User: Which surface of the KH type-2 domain of Thermotoga maritima GTPase Era does this 92-residue minibinder cover?

Target: IREKIFHLTRQEVPHSTAVVIEEIKDRPNGVLYIRANIYVERDSQKGILIGKNGSMIKKIGTLAREELEFLVGRKVYLDLNVKVKE

Starting binder: HLSKYELAFATYYFINKLIAKMLAKKAGMDEEELLKEGEKAKDEIFKELKEKEAKGASEEEFYKVFEKLQKAFFEIIKKYYDKAEEKKLKNQ

The two are predicted to dock like this:
């Protein structure tokens, strides 16, 4: 069930980013772990999302984590990466 | 408590919203209109998820709900991506 949801988020949308939720699990310390990948088509798009010294991807990750923590009322660890589609 | 489906949707939504917001800002475009459409899709999707979970709906039905969100962001994100990419190339 989890893998099917994660596969469905990989469904291709032509010429756009794909955000794929790879894993959601409860860690032993009570933290909600979420791993997500942002797939882009070109290296230039990856550079735009990462930003100078990783500033943009860090900001996206921090703000998304804060929204998730507010929504679920728990500490969240969001493992977010940008990858180029091959 | 939120289900794994609701958590996956929420994570997907927040990341796409932030990408669109950041790209619109870099391109000097109005991010508010984009965010309004995303919020509508989000509200509809969460409502459908809660109803479908109560009924024990199929995985295919959840897939259709994900597809609605992807379509809501697709054209707007691509437009801002293309504009941001053009700006980056000119500034090289």
């Amino acid at each position: 069930i989890r893998e099917k949801i994660f596969h469905l988020t990989r469904q291709e949308v032509p010429h756009s980013t794909a955000v794929v939720i790879e894993e959601i699990k409860d860690r032993p310390n009570g933290v909600l772990y979420i791993r997500a990948n942002i797939y882009v088509e070109r290296d230039s798009q990856k550079g735009i999302l990462i930003g100078k010294n990783g500033s943009m991807i860090k900001k996206i990750g921090t703000l998304a984590r804060e929204e998730l923590e507010f929504l679920v009322g728990r500490k969240v660890y969001l493992d977010l990466n940008v990858k180029v589609k091959e | 408590h939120l289900s794994k489906y609701e958590l996956a949707f929420a994570t997907y939504y927040f990341i796409n919203k932030l990408i669109a917001k950041m790209l619109a800002k870099k391109a000097g475009m109005d991010e508010e209109e984009l965010l309004k459409e995303g919020e509508k899709a989000k509200d509809e999707i969460f409502k459908e998820l809660k109803e479908k979970e109560a009924k024990g709906a199929s995985e295919e039905e959840f897939y259709k709900v994900f597809e609605k969100l992807q379509k809501a962001f697709f054209e707007i994100i691509k437009k801002y991506y293309d504009k941001a990419e053009e700006k980056k190339l000119k500034n090289q």

Model: It covers a largely nonpolar face, where target strand residues Val19, Ile21 and Ile38 meet helical residues such as Ile60, Ala64 and Leu68. Binder helix 1 lies along this face, and helix 3 reaches the target loop around Val13. All structures and outcomes here come from computational prediction, not measurement.

User: What happens to binding when binder Tyr63 changes to Leu?

Model: It is predicted to stay put. On helix 3, leucine keeps tyrosine's contact with target Leu8 and adds target Lys4, so the ring seems dispensable. The start remains the running best.

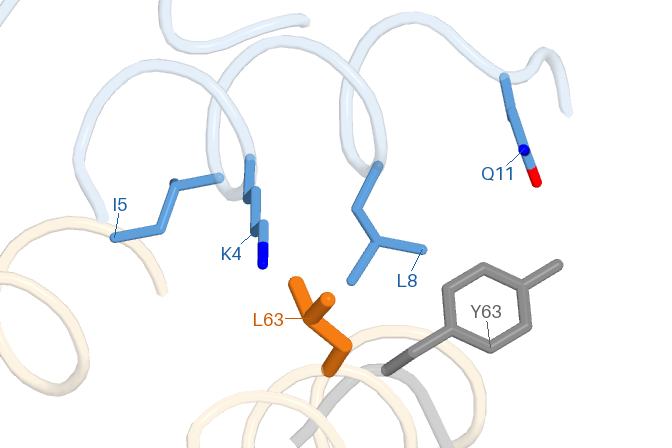
Tyr63 to Leu, with the old side chain gray, the new one orange, and target Lys4, Ile5, Leu8 and Gln11 blue. The close-ups each come from a single predicted structure, whose polar contacts are dashed; the text counts only contacts that most of the models share.

User: If we swap in Tyr63 to Ile, does the binder hold on any differently?

Model: Not really; the predicted hold is about the same. Isoleucine also rests against target Leu8, suggesting that several hydrophobic shapes can serve here.

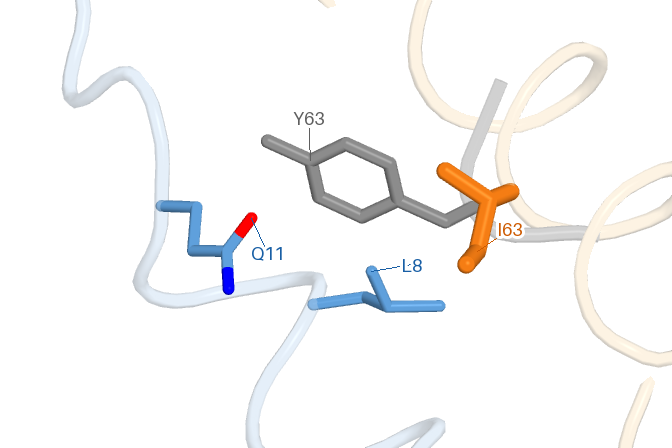
Tyr63 to Ile beside target Leu8 and Gln11.

User: Does Ile15 to Lys impair binding?

Model: Yes, predicted binding is severely impaired. Isoleucine on helix 1 sits against target Val19 and Ile38, while the mutant cannot be placed reliably. Burying a charge among these nonpolar side chains is probably too costly.

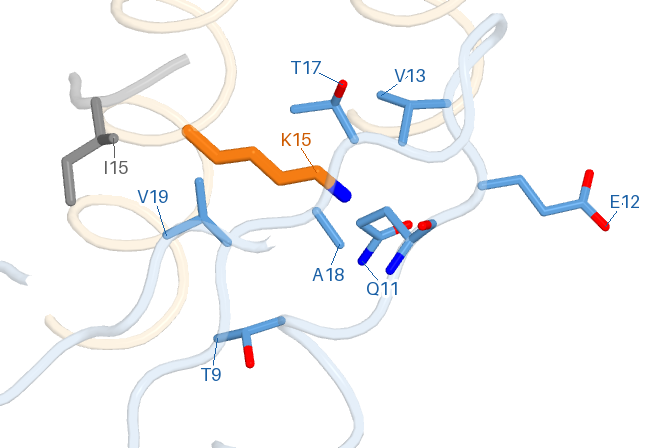
Ile15 to Lys, shown with target Val13, Thr17, Ala18 and Val19.

User: What happens with Lys17 to Arg and Glu85 to Asp together?

Model: Computed binding changes little. On helix 1, arginine loses lysine's salt bridge to target Glu67. On helix 3, the shorter aspartate keeps the bridge to target Arg42 but gives up a hydrogen bond to Ser44 and contact with Ile48. The lost interactions appear to contribute little.

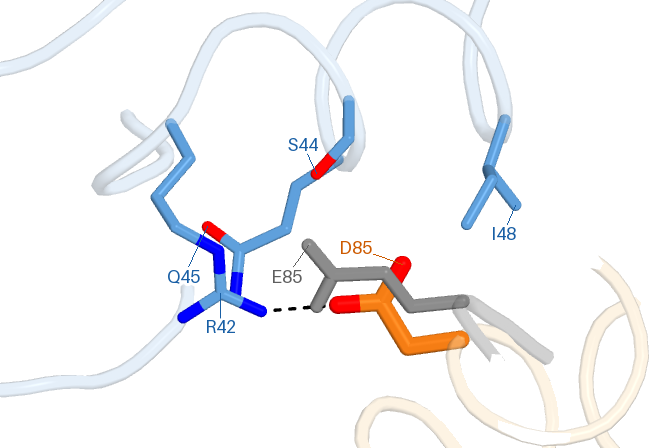
Glu85 to Asp near target Arg42, Ser44 and Ile48.

User: With Ile77 to Asn, is the hold any different?

Model: No, it is modelled as much the same. This helix 3 isoleucine only grazes target Thr17, and asparagine finds no lasting partner, so there was probably little to lose.

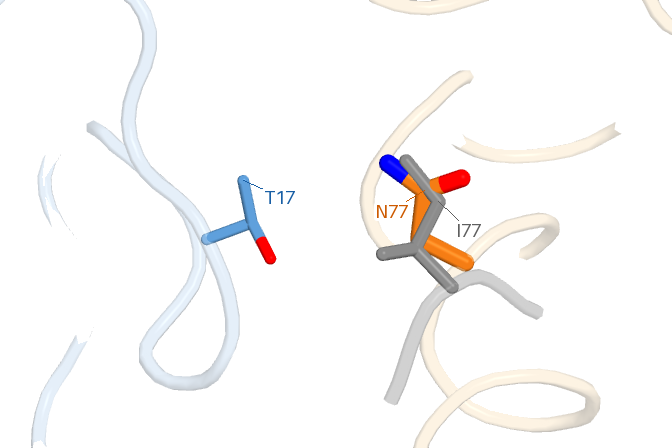
Ile77 to Asn beside target Thr17.

User: Does Ile15 to Met impair binding?

Model: No, predicted binding is left intact. Methionine retains target Val19 and Ile38 and also reaches Ile60 and Leu80. A flexible nonpolar chain seems to fit, although its extra reach brings no clear gain.

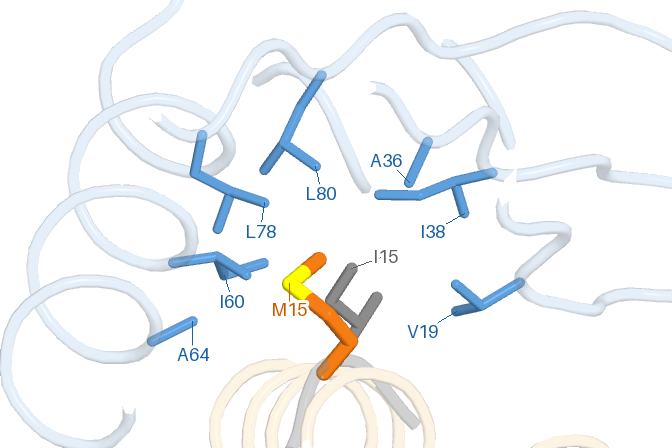
Ile15 to Met among target Val19, Ile38, Ile60 and Leu80.

User: What happens to binding with Phe14 to Met plus Phe74 to Leu?

Model: It is expected to stay level. On helix 1, methionine keeps target Glu67 and Leu68 and trades Ala64 for Leu71. On helix 3, leucine meets target His15 instead of Val13, Pro14 and Ser16. Smaller hydrophobic groups apparently suffice for this pair.

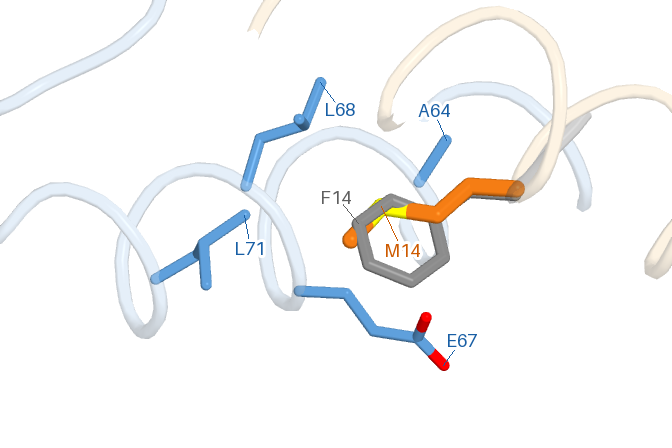
Phe14 to Met near target Ala64, Glu67, Leu68 and Leu71.

User: If we swap in Phe14 to Leu alone, does the grip change?

Model: Not appreciably, in the prediction. Leucine loses target Ala64 but still lies against Glu67 and Leu68, again suggesting that this position needs no aromatic ring.

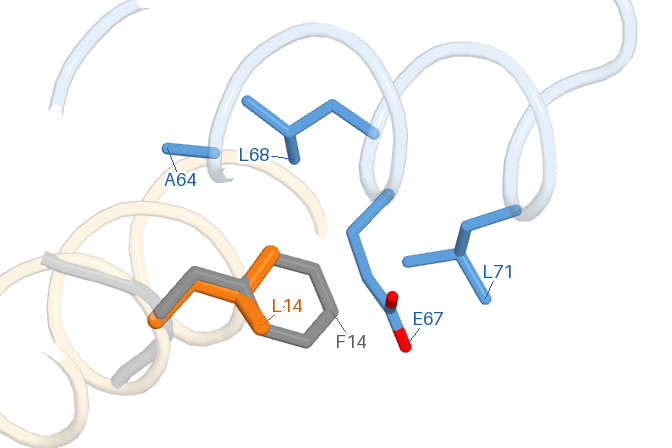
Phe14 to Leu near target Ala64, Glu67 and Leu68.

User: Does Lys26 to Arg impair binding?

Model: No, modelled binding is preserved. The helix 1 lysine leans on target Ile48 and Met56, whereas arginine keeps the charge but only brushes Ile48. That packing seems to matter little.

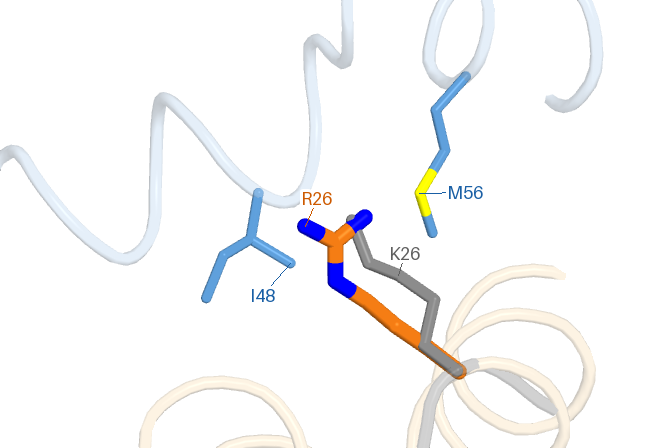
Lys26 to Arg beside target Ile48 and Met56.

User: What happens in the Met22 to Asp mutant?

Model: Predicted binding stays put. Methionine on helix 1 contacts target Met56, Lys59 and Ile60. Aspartate keeps Met56, loses Ile60 and forms a salt bridge with Lys59, which may offset the reduced nonpolar contact. The start is still the running best.

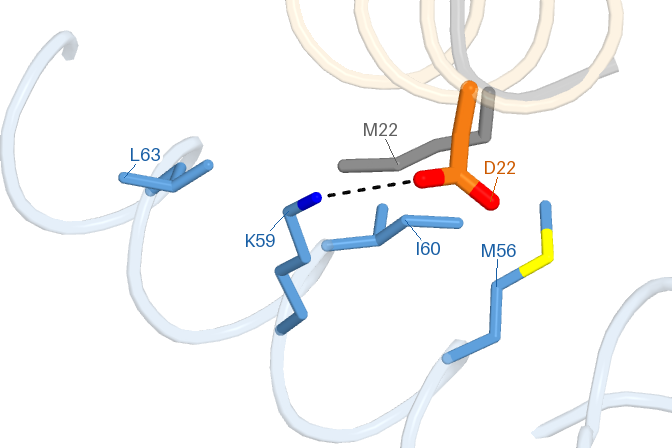
Met22 to Asp near target Met56, Lys59 and Ile60.

User: If we swap in Gln70 to Asn, does the binder hold on differently?

Model: Yes, it is predicted to hold on far better. Glutamine on helix 3 hydrogen bonds to the backbone of target Thr9 and touches Val13. Asparagine instead lies against target Val19 and bonds to its backbone. Binder Tyr12 also gains contact with target Val20 and Ile21, including a hydrogen bond to the Ile21 backbone. The shorter amide plausibly helps both helices settle against this strand. This mutant becomes the running best.

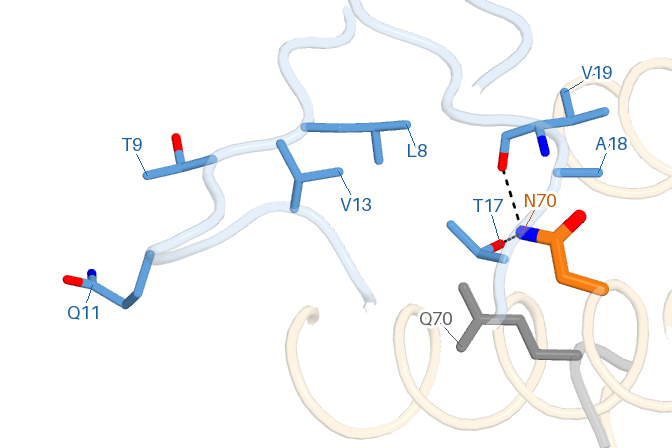
Gln70 to Asn with target Thr9, Val13 and Val19.

User: Does Leu18 to Ala impair binding of that design?

Model: Yes, computed binding drops sharply. Leucine on helix 1 meets target Leu63 and Ala64, while alanine meets Ile60 and Leu63. Binder Tyr12 also loses its bond to target Ile21, and binder Ile19 leaves target Leu49. The cost may therefore reflect wider loosening in this particular design. Leu18 stays.

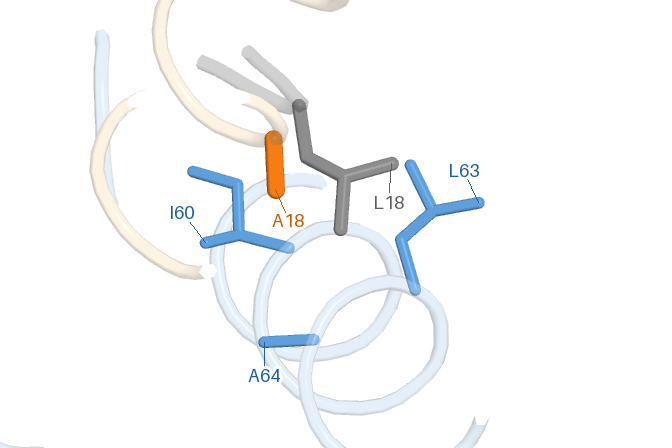
Leu18 to Ala beside target Ile60, Leu63 and Ala64.

User: What happens to binding with Tyr12 to Ile?

Model: It is predicted to go up. Isoleucine on helix 1 keeps target Val19 and Ile21, though Val20 and the backbone hydrogen bond are lost. The binder shifts, bringing its Ile15 against target Leu80. A compact hydrophobic group may seat better on this strand. Ile12 joins Asn70 in the running best.

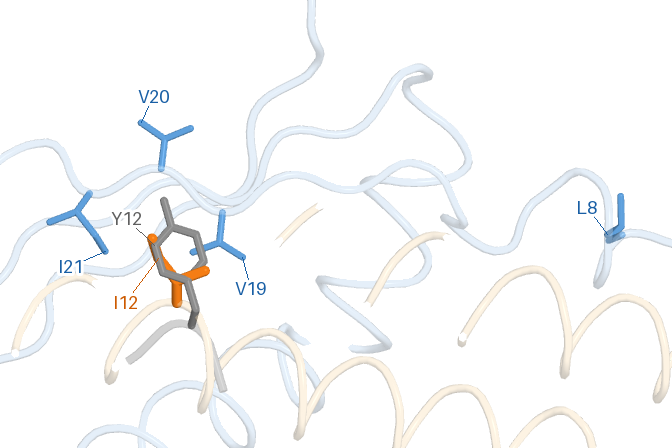
Tyr12 to Ile beside target Val19, Val20 and Ile21.

User: If we swap in Leu18 to Ala with Ile12 present, does the hold change?

Model: Not really; this time the predicted hold is about the same. Alanine keeps target Ile60 and Leu63 and loses Ala64. Binder Phe14, Ile19 and Met22 pick up target Ala64, Ile60 and Leu63, respectively, and may compensate. The same replacement can thus fare differently as its surroundings change. The running best keeps leucine.

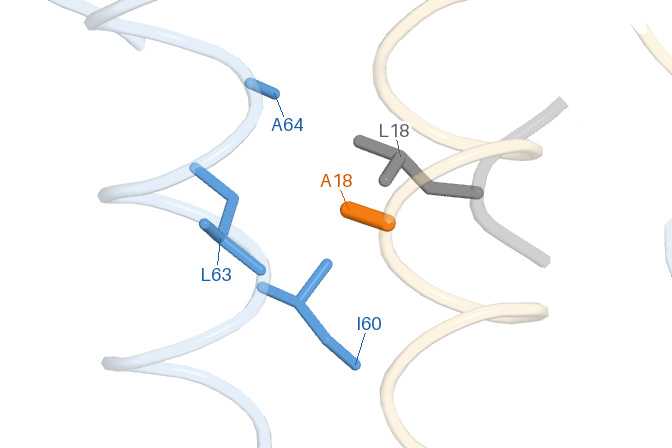
Leu18 to Ala with target Ile60, Leu63 and Ala64.

User: Does Glu85 to Ile impair binding?

Model: No, it is expected to remain intact. Glutamate has no consistent target partner in the running best. Isoleucine reaches target Ile48 as the binder repositions, but this nonpolar contact brings no net advantage.

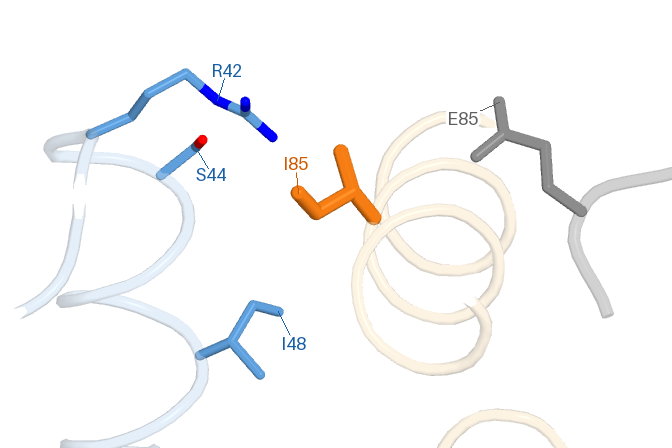
Glu85 to Ile near target Arg42, Ser44 and Ile48, with the old binder overlaid on the new pose.

User: What happens with Ala27 to Tyr and Phe74 to Lys together?

Model: Predicted binding goes up. Alanine on helix 1 has no regular partner, whereas the larger tyrosine reaches target Val13. Lysine keeps phenylalanine's contact with target Ser16 but loses His15. The binder also moves, so the pair may favor a different fit around this loop, and neither replacement can be credited alone. Both enter the running best.

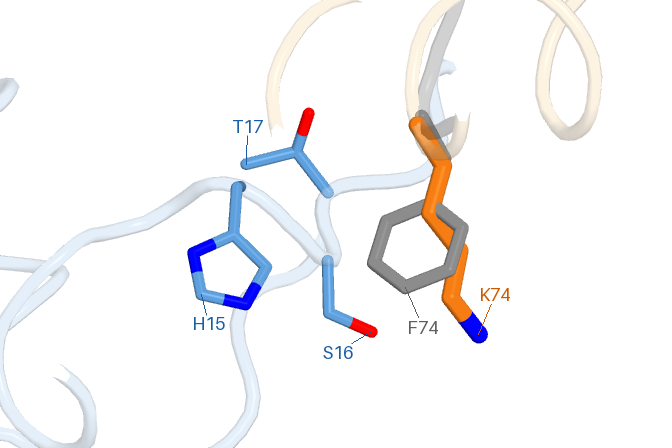
Phe74 to Lys beside target His15, Ser16 and Thr17.

User: If we swap in Ile15 to Trp, does the binder hold on differently?

Model: Yes, it is predicted to lose much of its hold. Isoleucine fits against target Val19 and Ile38, but with tryptophan no dependable bound arrangement emerges. Given the earlier tolerance of methionine, the rigid rings are probably too bulky.

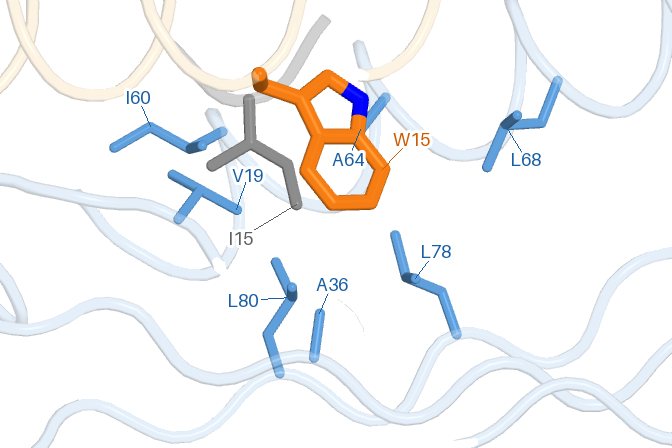
Ile15 to Trp among target Val19, Ile60, Leu68 and Leu80.

User: Does Lys78 to Asn with Leu89 to Tyr impair binding?

Model: No, computed binding is about the same. On helix 3, asparagine removes a positive charge near target Arg10, touches that residue and hydrogen bonds to target His15. Tyrosine, like leucine, rests on target Arg2. The contacts look favorable and do not explain the lack of gain. Neither replacement is kept.

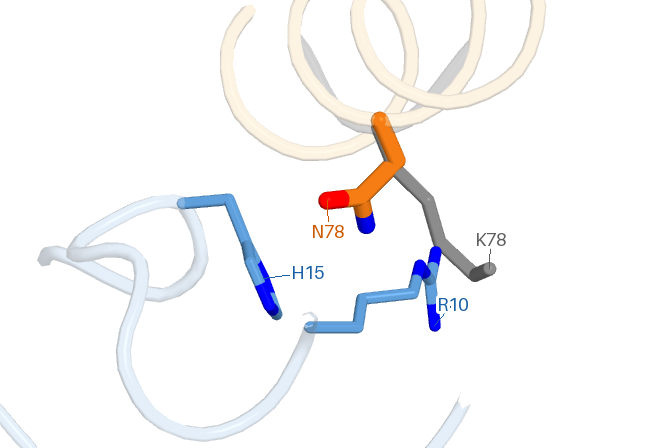
Lys78 to Asn near target Arg10 and His15.

User: What happens to binding with Met22 to Glu?

Model: It is predicted to stay put. Methionine now touches target Leu49 and Met56. Glutamate keeps Met56, trades Leu49 for Ile60 and forms a salt bridge with target Lys59. As with aspartate, charge pairing may balance the loss of a hydrophobic side chain. Met22 stays.

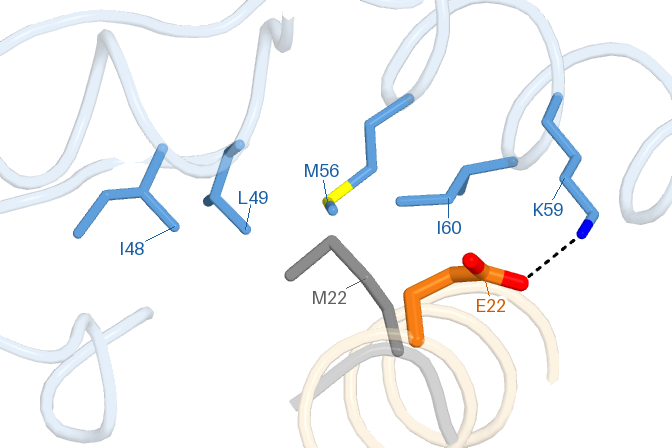
Met22 to Glu near target Leu49, Met56, Lys59 and Ile60.

User: Which design is best overall, and what does this target want from a binder?

Model: The best carries Tyr12 to Ile, Ala27 to Tyr, Gln70 to Asn and Phe74 to Lys. Its predicted binding is far better than the start's, and its interface is modelled with confidence.

Final binder: HLSKYELAFATIYFINKLIAKMLAKKYGMDEEELLKEGEKAKDEIFKELKEKEAKGASEEEFYKVFEKLNKAFKEIIKKYYDKAEEKKLKNQ

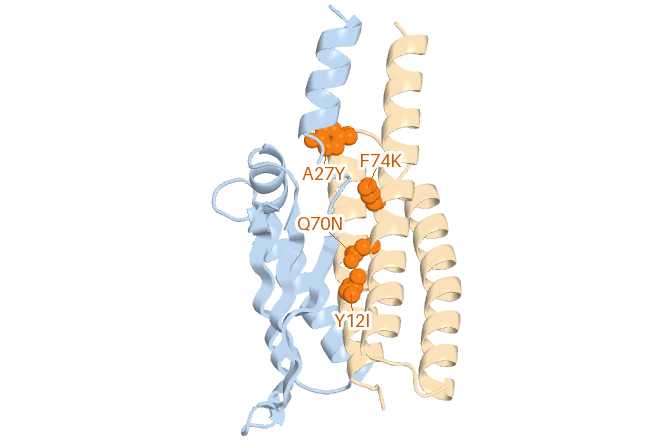
The final complex, with the target pale blue, the binder pale orange and side chains that differ from the start as orange spheres.

The predictions favor a hydrophobic face on binder helix 1. Position 15 suits a medium-sized nonpolar side chain, isoleucine or methionine, against target Val19 and Ile38. Position 12 does better with isoleucine than tyrosine against target Val19 and Ile21. Leucine is the safer choice at 18, facing target Leu63 and Ala64.

On helix 3, they favor asparagine at 70, whose short amide bonds to the backbone of target Val19. Binder Tyr27 and Lys74 are favored as a pair, beside target Val13 and Ser16. Binder positions 14 and 63 accept smaller hydrophobic groups, and 22 accepts an acid near target Lys59, all without a clear gain.

The predictions argue against a buried charge or a very bulky ring at binder position 15, and against trimming 18 to alanine, which is tolerated in one setting but very costly in another.